User: What chemical problem does the site on the COQ10 START domain-containing coenzyme Q-binding protein from Amnimonas aquatica pose for this nanobody?

Target: MPRMLLLACLAALPAAWMPAAWSSDWALRKQDSERDIRVYQRDRDDSAYDDLYAVTHMPGSVAQVEAVLADVPAMPEWASRVTHARVLKRQSSEAWIYMQYKLPYPFRARDAVVRLRRSQDDGAVTIRSQSVSGWIAAQPERLRMTNMQTTWKLSPAGGNQVRVELWGSGEPGGLKIAAGKVR

Starting nanobody: QVQLVESGGGSVQPGESLRLSCQASGRISKLKALAWYRQAPGKQRELVARIIDDGSTHYGDSAWGRFTISRDNTRNTVYLQMTSLNVEDTAVYYCNGIRFNIFAPDLVREYWGRGTQVTVSS

The predicted pose of the binder on its target:
Amino acid sequence: MPRMLLLACLAALPAAWMPAAWSSDWALRKQDSERDIRVYQRDRDDSAYDDLYAVTHMPGSVAQVEAVLADVPAMPEWASRVTHARVLKRQSSEAWIYMQYKLPYPFRARDAVVRLRRSQDDGAVTIRSQSVSGWIAAQPERLRMTNMQTTWKLSPAGGNQVRVELWGSGEPGGLKIAAGKVR
Amino acid sequence: QVQLVESGGGSVQPGESLRLSCQASGRISKLKALAWYRQAPGKQRELVARIIDDGSTHYGDSAWGRFTISRDNTRNTVYLQMTSLNVEDTAVYYCNGIRFNIFAPDLVREYWGRGTQVTVSS
């Protein structure tokens, strides 16, 4: 009971209703009612990094949705900005992934190596990613992303649905000098 | 939220130089691109110069070789150094900034200044 009440409060409040009343500024930036997708952003004037939060519901089980995320080489089929993805290493509940991203003209393509850590609690799966260095040499045609983090949370939502949540933060590559000056 | 304010416009003679400044109220280090556009009377707004988050620059055809864009993140300012001005450079010059989160790069936020007049008269 206490853990369920704590998780429900945290999942309900921070994810959906931690907007303007609790933090300085989660703002809805996109809503697609047909697919039940909402995207929020939080600007951090005292930080080099802005935050993103996205939420959707999809039919199926947590295991089925996780299987889509775990098929790393298939990411370009459903993540339109990802042009290449491969697993470098798997170990226990962790994995190291190399990913390439395209951005709209005139921005340079990006790449990243991320460390994924999976955990499970009370039927929900959490996958945290964090950029890491030292795995693949940077390439001149792509800007190596650093200082980026994401969290995926997949949780049962009743009615044979899965609540899919994504938090993203960090400044991926480019102007590290500017990010350092913000502190 | 981000406000851009241009300064440094004015009247000059052909062949002279001007430096435009654009001050941001927020941190320009969060903007993925900063640019100068201009609009002459009766003409469409056109790109003059752009600097993006990797430091690379792009210039419109009319500005190439004569104008230089630069940024100073410490002063929250982007500059346009204009040299060898001619009467066709007479226009209102606008500062522009683009912001997006890397995880949703198609959700672009765009900011415009009010503009500063540059007049080149013989």
């Amino acid at each position: 009971m206490p853990r369920m009440l704590l998780l429900a409060c945290l999942a309900a409040l921070p994810a959906a209703w931690m907007p303007a009343a609790w933090s300085s500024d989660w703002a809805l930036r996109k809503q697609d009612s047909e697919r039940d997708i909402r995207v929020y952003q939080r600007d951090r004037d005292d930080s080099a990094y802005d935050d993103l939060y996205a939420v959707t519901h999809m039919p199926g089980s947590v295991a089925q949705v996780e299987a889509v995320l775990a098929d790393v080489p298939a990411m370009p089929e459903w993540a339109s900005r990802v042009t290449h993805a491969r697993v470098l290493k798997r170990q226990s509940s962790e994995a190291w992934i190399y990913m390439q991203y395209k951005l709209p003209y005139p921005f340079r393509a990006r790449d990243a190596v991320v460390r994924l850590r999976r955990s499970q609690d009370d039927g929900a799966v959490t996958i945290r990613s964090q950029s890491v260095s030292g795995w693949i040499a940077a390439q001149p045609e792509r800007l190596r992303m650093t200082n980026m983090q994401t969290t995926w949370k997949l949780s049962p939502a009743g009615g044979n649905q899965v609540r899919v949540e994504l938090w993203g933060s960090g400044e991926p590559g480019g102007l590290k000098i500017a990010a350092g000056k913000v502190r | 939220q981000v406000q851009l304010v241009e300064s440094g416009g004015g009247s000059v003679q052909p062949g002279e130089s001007l430096r435009l400044s654009c001050q941001a109220s927020g941190r320009i280090s969060k903007l993925k691109a900063l640019a100068w556009y201009r609009q002459a009377p009766g003409k469409q707004r056109e790109l003059v110069a752009r600097i993006i988050d990797d430091g690379s620059t792009h210039y419109g055809d009319s500005a190439w070789g004569r104008f230089t864009i630069s940024r100073d993140n410490t002063r929250n300012t982007v500059y346009l150094q204009m040299t060898s001005l001619n009467v066709e450079d007479t226009a209102v010059y606008y500062c522009n900034g683009i912001r997006f989160n890397i995880f949703a790069p198609d959700l672009v936020r765009e900011y415009w200044g009010r503009g500063t007049q540059v007049t080149v008269s013989s």

Advisor: The binder must cover nonpolar surfaces while accommodating charges of both signs. The target offers a largely hydrophobic loop from Leu103 to Phe107 and a patch around Leu52 and Met148, along with acidic Asp43 and Asp50 and several arginines. All structures and binding effects here are computational predictions, with no experimental measurements behind them. Numbering is sequential along each chain, not by an antibody scheme.

User: What do Asp54Leu and Gly55Thr in CDR2 do?

Advisor: The predicted effect is positive, and this mutant becomes the parent sequence. Binder position 54 gives up a salt bridge to target Arg108 for glancing contacts with Leu175, Ile177 and Val182, while the new Thr55 grazes Val182. The pose shifts: binder Lys30 gains a salt bridge to target Asp43 as binder Arg109 loses one, and binder Lys32 reaches target Ala48 and Tyr49. The benefit may owe more to this repositioning than to either new side chain's light contacts.

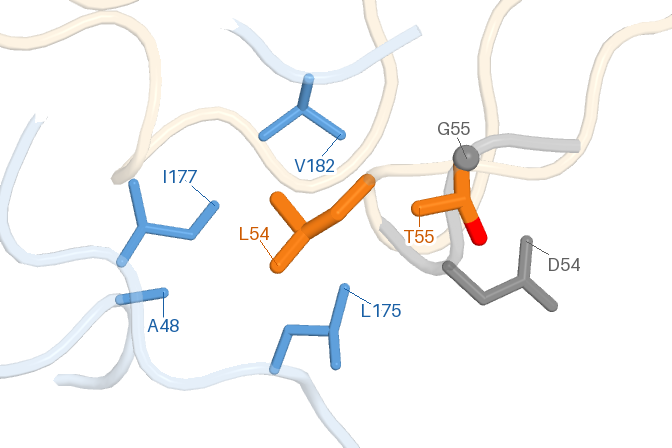
Asp54Leu and Gly55Thr near target Ala48, Leu175, Ile177 and Val182, with the old binder laid onto the new pose, old side chains gray, new ones orange and target residues blue. Throughout, dashed lines are the polar contacts of just the one model drawn; only those that persist from model to model count as bonds in the text.

User: What about Ile52Leu with Leu54Pro?

Advisor: This pair is predicted to be deleterious, so the parent sequence stays. In a shifted pose, binder residue 52 keeps target Phe107 but trades Pro106 for Leu175, Lys176 and Ile177, and the proline finds no lasting partner. Binder Arg50 loses its hydrogen bond to target Tyr105, and binder Asp53 its salt bridge to target Arg110. Altered branching or proline's backbone constraint could be displacing CDR2.

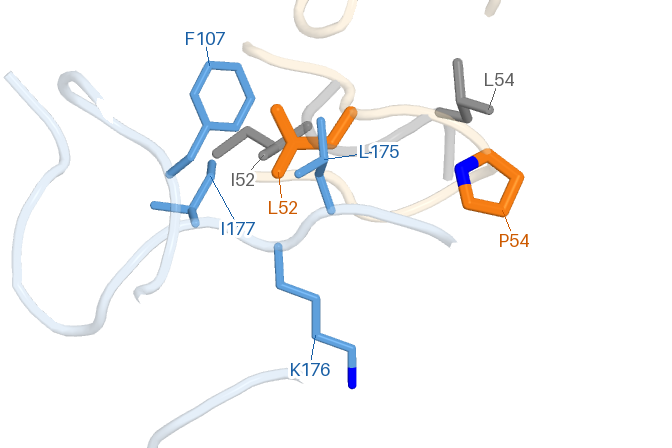
Ile52Leu and Leu54Pro near target Phe107, Leu175, Lys176 and Ile177, with the old binder laid onto the new pose.

User: How does Thr55Met with Phe100Arg fare?

Advisor: The predicted effect is strongly negative, and neither substitution is kept. In the parent sequence, Phe100 in CDR3 rests against target Leu103 and Phe107, whereas Thr55 only brushes the target. The mutant cannot be placed reliably, so its contacts are unknown. Forcing a charge against the hydrophobic loop is a plausible cause, though methionine may contribute.

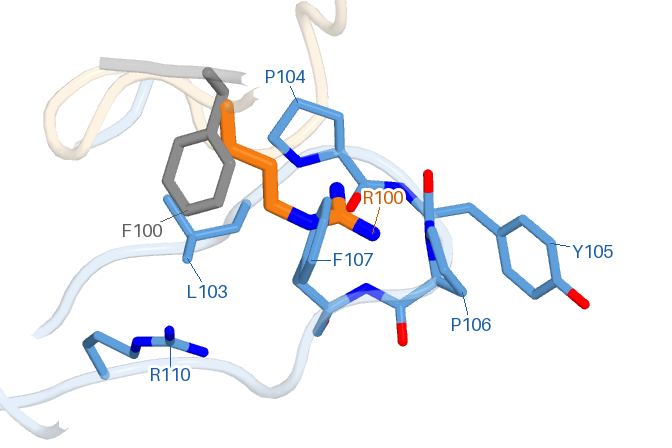
Phe100Arg laid onto the parent's pose, beside target Leu103 through Phe107 and Arg110.

User: And Ala33Phe in CDR1 with Arg50Phe in CDR2?

Advisor: They are predicted to be highly deleterious and are dropped. The small Ala33 sits against target Phe107, while Arg50 hydrogen-bonds to target Tyr105 and lies against Pro106. No dependable pose emerges for the mutant. Phenylalanine cannot supply that side-chain hydrogen bond, and two new rings may crowd the loop.

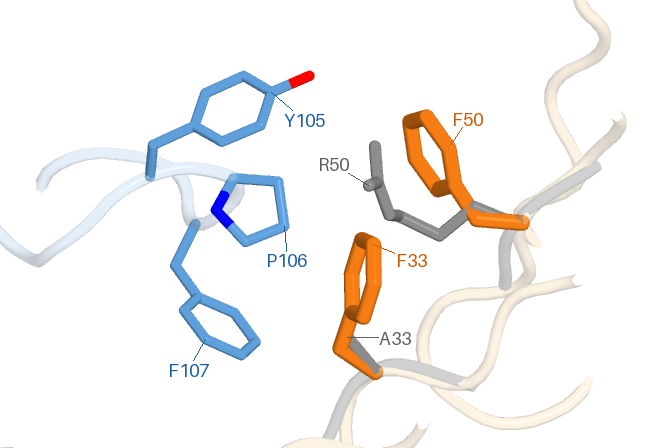
Ala33Phe and Arg50Phe laid onto the parent's pose, beside target Tyr105, Pro106 and Phe107.

User: What happens with Thr55Val and Arg99Thr?

Advisor: The predicted effect is neutral, leaving the parent sequence unchanged. Neither new side chain holds a steady contact, and CDR3 loses the salt bridges from Arg99 to target Asp43 and Asp50. The contacts do not explain this tolerance, although binder Lys30 pairs with the same aspartates and may make Arg99 partly redundant.

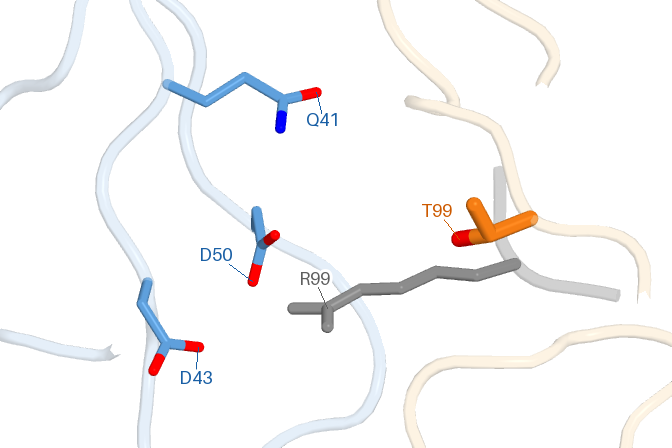
Arg99Thr with target Gln41, Asp43 and Asp50.

User: What about Leu54Ile with Phe100Ile?

Advisor: This mutant is also predicted to be neutral and is not adopted. Binder residue 54 remains peripheral, just grazing target Leu175. Ile100 keeps the contact with target Phe107 and exchanges Leu103 for Pro104, suggesting that an aliphatic side chain can cover this loop about as well as a ring.

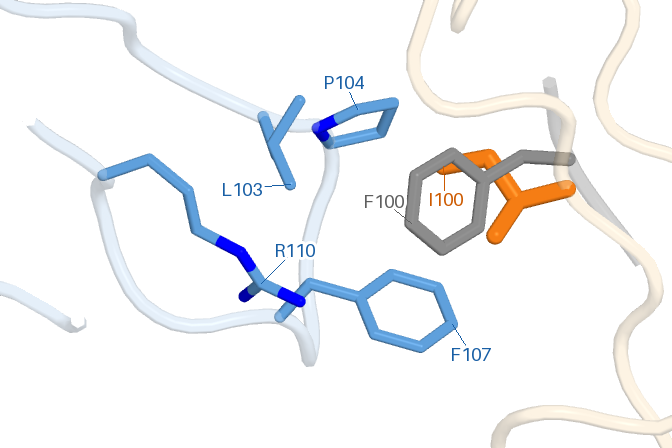
Phe100Ile with target Leu103, Pro104, Phe107 and Arg110.

User: How do Phe103His and Leu107Met in CDR3 compare?

Advisor: Their predicted effect is negative, so both are discarded. Binder Phe103 lies across the target's strands at Leu52, Met148, Thr150, Gly168 and Ser169. Histidine keeps part of that packing and hydrogen-bonds to the Ser169 backbone, but loses Thr150. The methionine extends from target Lys30 to Arg29 and Val39, while binder Asn101, Ala104 and Pro105 lose contacts. A polar ring may suit this patch less well, but the two substitutions cannot be separated.

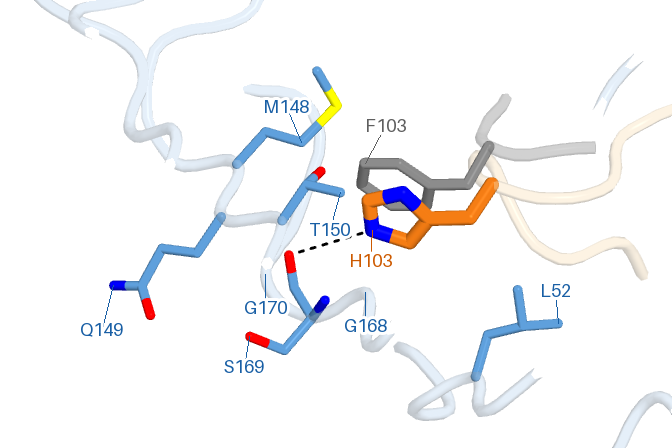
Phe103His with target Leu52, Met148 through Thr150 and Gly168 through Gly170.

User: And Ile102Val with Leu107Thr?

Advisor: A large negative effect is predicted, and the parent sequence stands. Binder Ile102 reaches target Leu103, Met145 and Pro172, whereas the shorter valine only skims Met145. Thr107 stays against target Lys30 and hydrogen-bonds to Gln41, but binder Asn101 loses its bonds to target Gln41 and the Asp51 backbone. The salt bridge from binder Lys30 to target Asp43 also goes. The new hydrogen bond apparently cannot repay these losses.

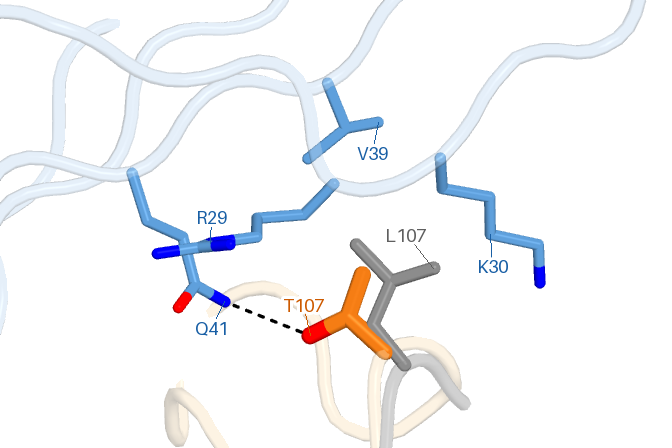
Leu107Thr with target Arg29, Lys30, Val39 and Gln41.

User: What do Lys32Gln and Arg109Tyr do?

Advisor: They are predicted to be beneficial, and both enter the parent sequence. In CDR1, Gln32 preserves the hydrogen bond to the target's Ala48 backbone and the contact with Phe107, while binder Ile102 takes up packing against target Tyr49. In CDR3, Arg109 sits near the like-charged target Arg29, whereas tyrosine lightly touches Arg29 and Gln41. Relief of repulsion is a reasonable explanation, though neither substitution appears alone.

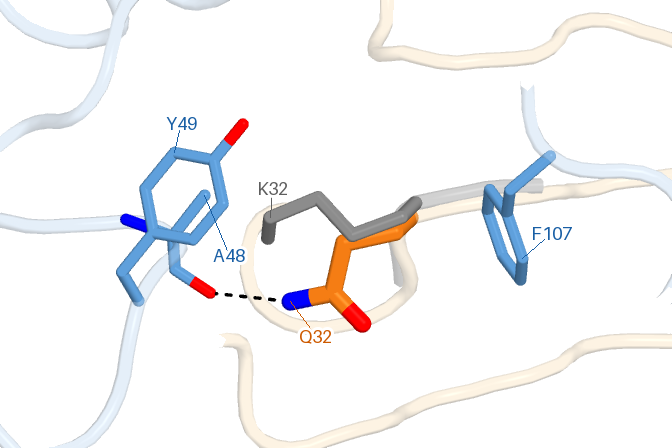
Lys32Gln with target Ala48, Tyr49 and Phe107.

User: What about Ala33Glu with Asp106Val?

Advisor: The pair is predicted to be strongly deleterious and is not kept. Binder Asp106 in CDR3 forms a salt bridge with target Arg81, which valine replaces with a faint contact to target Lys30. Glu33 still meets target Phe107, but brings a carboxylate to a nonpolar ring. Either the lost ion pair or the larger, charged residue at 33 could be responsible.

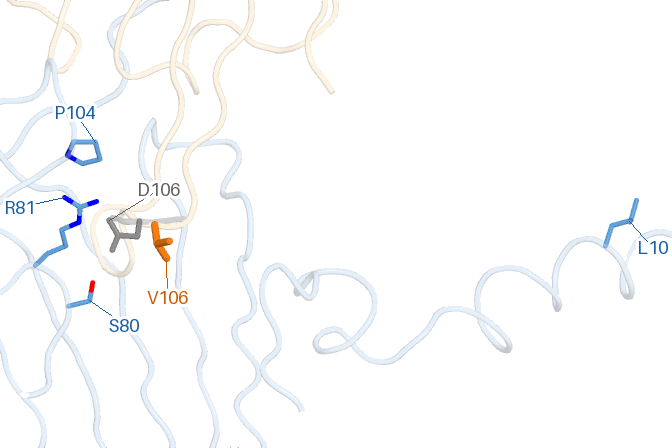
Asp106Val with target Leu10, Ser80, Arg81 and Pro104.

User: How does Lys30Arg with Leu107Asp fare?

Advisor: The predicted effect is negative, so the parent sequence is retained. Binder Lys30 in CDR1 pairs with target Asp43 and Asp50 and hydrogen-bonds to the backbones of Arg44 and Ser47. Arginine holds only Asp43. Binder Asp107 gains a salt bridge to the target's own Lys30, but binder Asn101 loses its bond to target Gln41. Lysine's compact ammonium group may fit that cluster of oxygens better than a flat guanidinium, and the aspartate may carry its own cost.

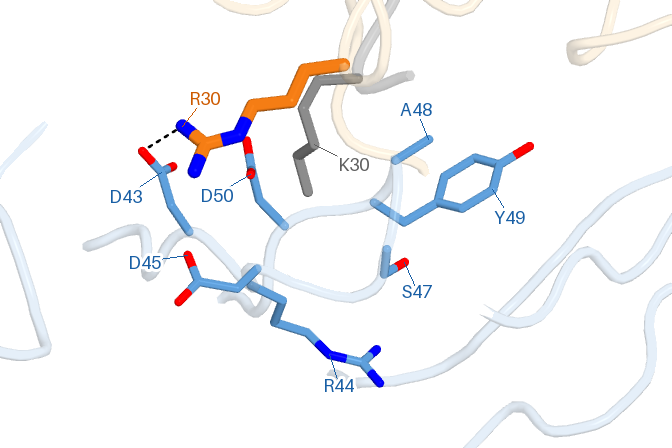
Lys30Arg amid target residues including Asp43, Arg44, Ser47, Ala48 and Asp50.

User: And Phe100Leu with Pro105Asn?

Advisor: The prediction is neutral, and neither is carried forward. Leu100 meets target Pro104 and Phe107, as isoleucine does. Binder residue 105 trades packing against target Leu103 and Pro104 for hydrogen bonds to Arg81, which loses its salt bridge with binder Asp106. These changes may offset each other, so that bridge seems dispensable when Arg81 has other partners.

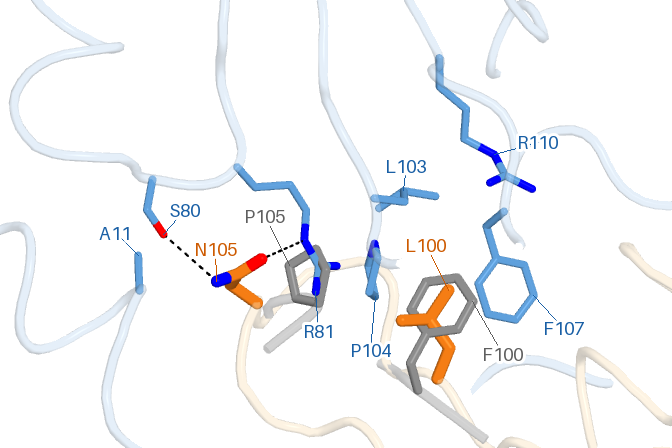
Pro105Asn and Phe100Leu near target residues including Arg81, Leu103, Pro104 and Phe107.

User: What if Phe100Leu comes with Ile98Leu?

Advisor: That mutant is predicted to be neutral, so the parent sequence stays. Leucine at CDR3 position 98 covers target Pro106 and Phe107 just as isoleucine does, and Leu100 again swaps target Leu103 for Pro104. The exact branching seems to matter little here.

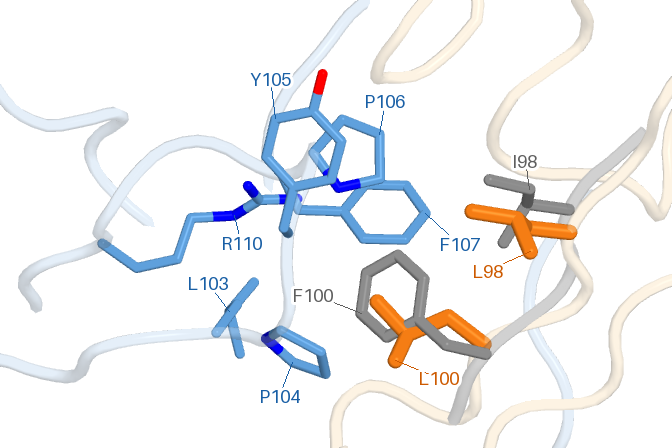
Phe100Leu and Ile98Leu with target Leu103 through Phe107 and Arg110.

User: And Phe100Leu with Ile98Met?

Advisor: Again the predicted effect is neutral, and nothing is adopted. Met98 keeps target Pro106 and Phe107, and Leu100 behaves as before. Despite some contact changes elsewhere, a flexible nonpolar chain appears to serve as well as a branched one.

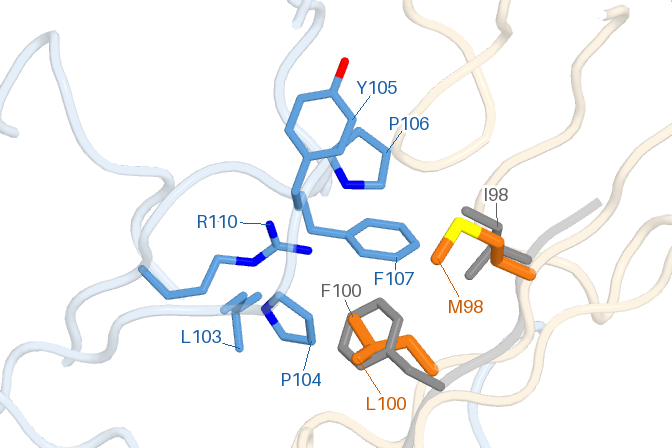
Phe100Leu and Ile98Met with target Leu103 through Phe107 and Arg110.

User: What about Phe100Ile with Val108Ile?

Advisor: The predicted effect is positive, and both join the parent sequence. Ile100 keeps target Phe107 and moves from Leu103 to Pro104. Binder Val108 has no lasting contact, but the longer isoleucine also reaches target Pro104. Because Phe100Ile is neutral alongside Leu54Ile, the added reach at 108 is the likelier contributor, although the two may work together.

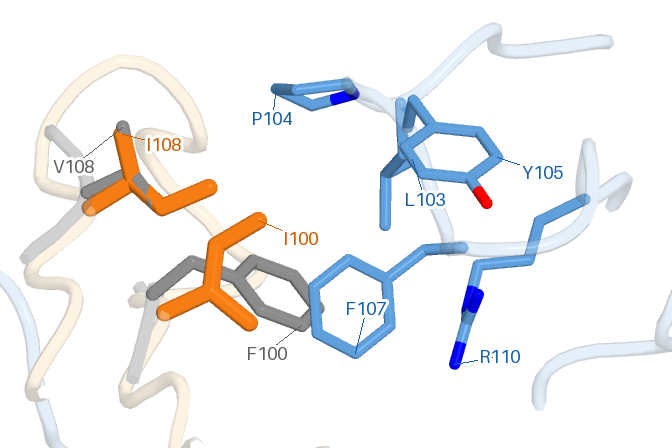
Phe100Ile and Val108Ile with target Leu103, Pro104, Tyr105, Phe107 and Arg110.

User: Which design is best overall?

Advisor: That last mutant, which carries Lys32Gln, Asp54Leu, Gly55Thr, Phe100Ile, Val108Ile and Arg109Tyr. It is predicted to be far better than the starting nanobody, and its interface is modelled with confidence.

Final nanobody: QVQLVESGGGSVQPGESLRLSCQASGRISKLQALAWYRQAPGKQRELVARIIDLTSTHYGDSAWGRFTISRDNTRNTVYLQMTSLNVEDTAVYYCNGIRINIFAPDLIYEYWGRGTQVTVSS

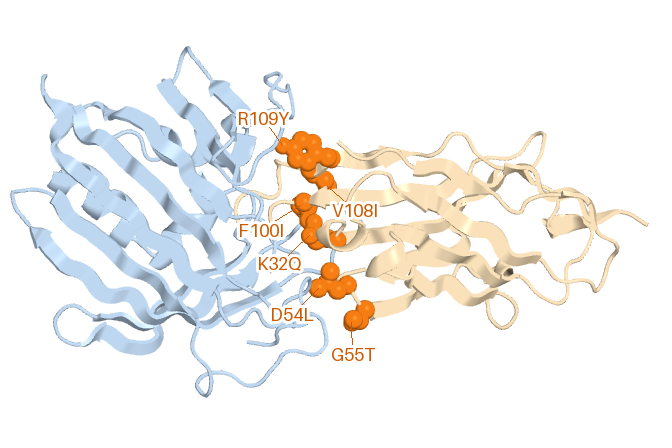
The whole final complex, with the target pale blue, the binder pale orange and side chains that differ from the start as orange spheres.

User: So what does this target want from a binder?

Advisor: The predictions favor nonpolar coverage of the target's Leu103 to Phe107 loop, using a small binder residue at 33, isoleucine at 52 and 108, and hydrophobic side chains at 98 and 100, where several shapes serve. They also favor keeping binder Ile102 and Leu107, with Phe103 across the target's strands.

Among the binder's polar residues, they favor Lys30 at the acidic cluster, Arg50 at target Tyr105, Asn101 at target Gln41 and some partner for target Arg81, together with uncharged residues at 32 and 109 and a nonpolar one at 54. Binder Arg99 appears replaceable.

Since the substitutions come in pairs, individual preferences remain inferences. With that limit, the predictions argue against charge or bulk at binder position 33, arginine at 30 or 100, proline at 54, a shorter chain at 102, and polar replacements at 103 or 107, even when these add a hydrogen bond or salt bridge.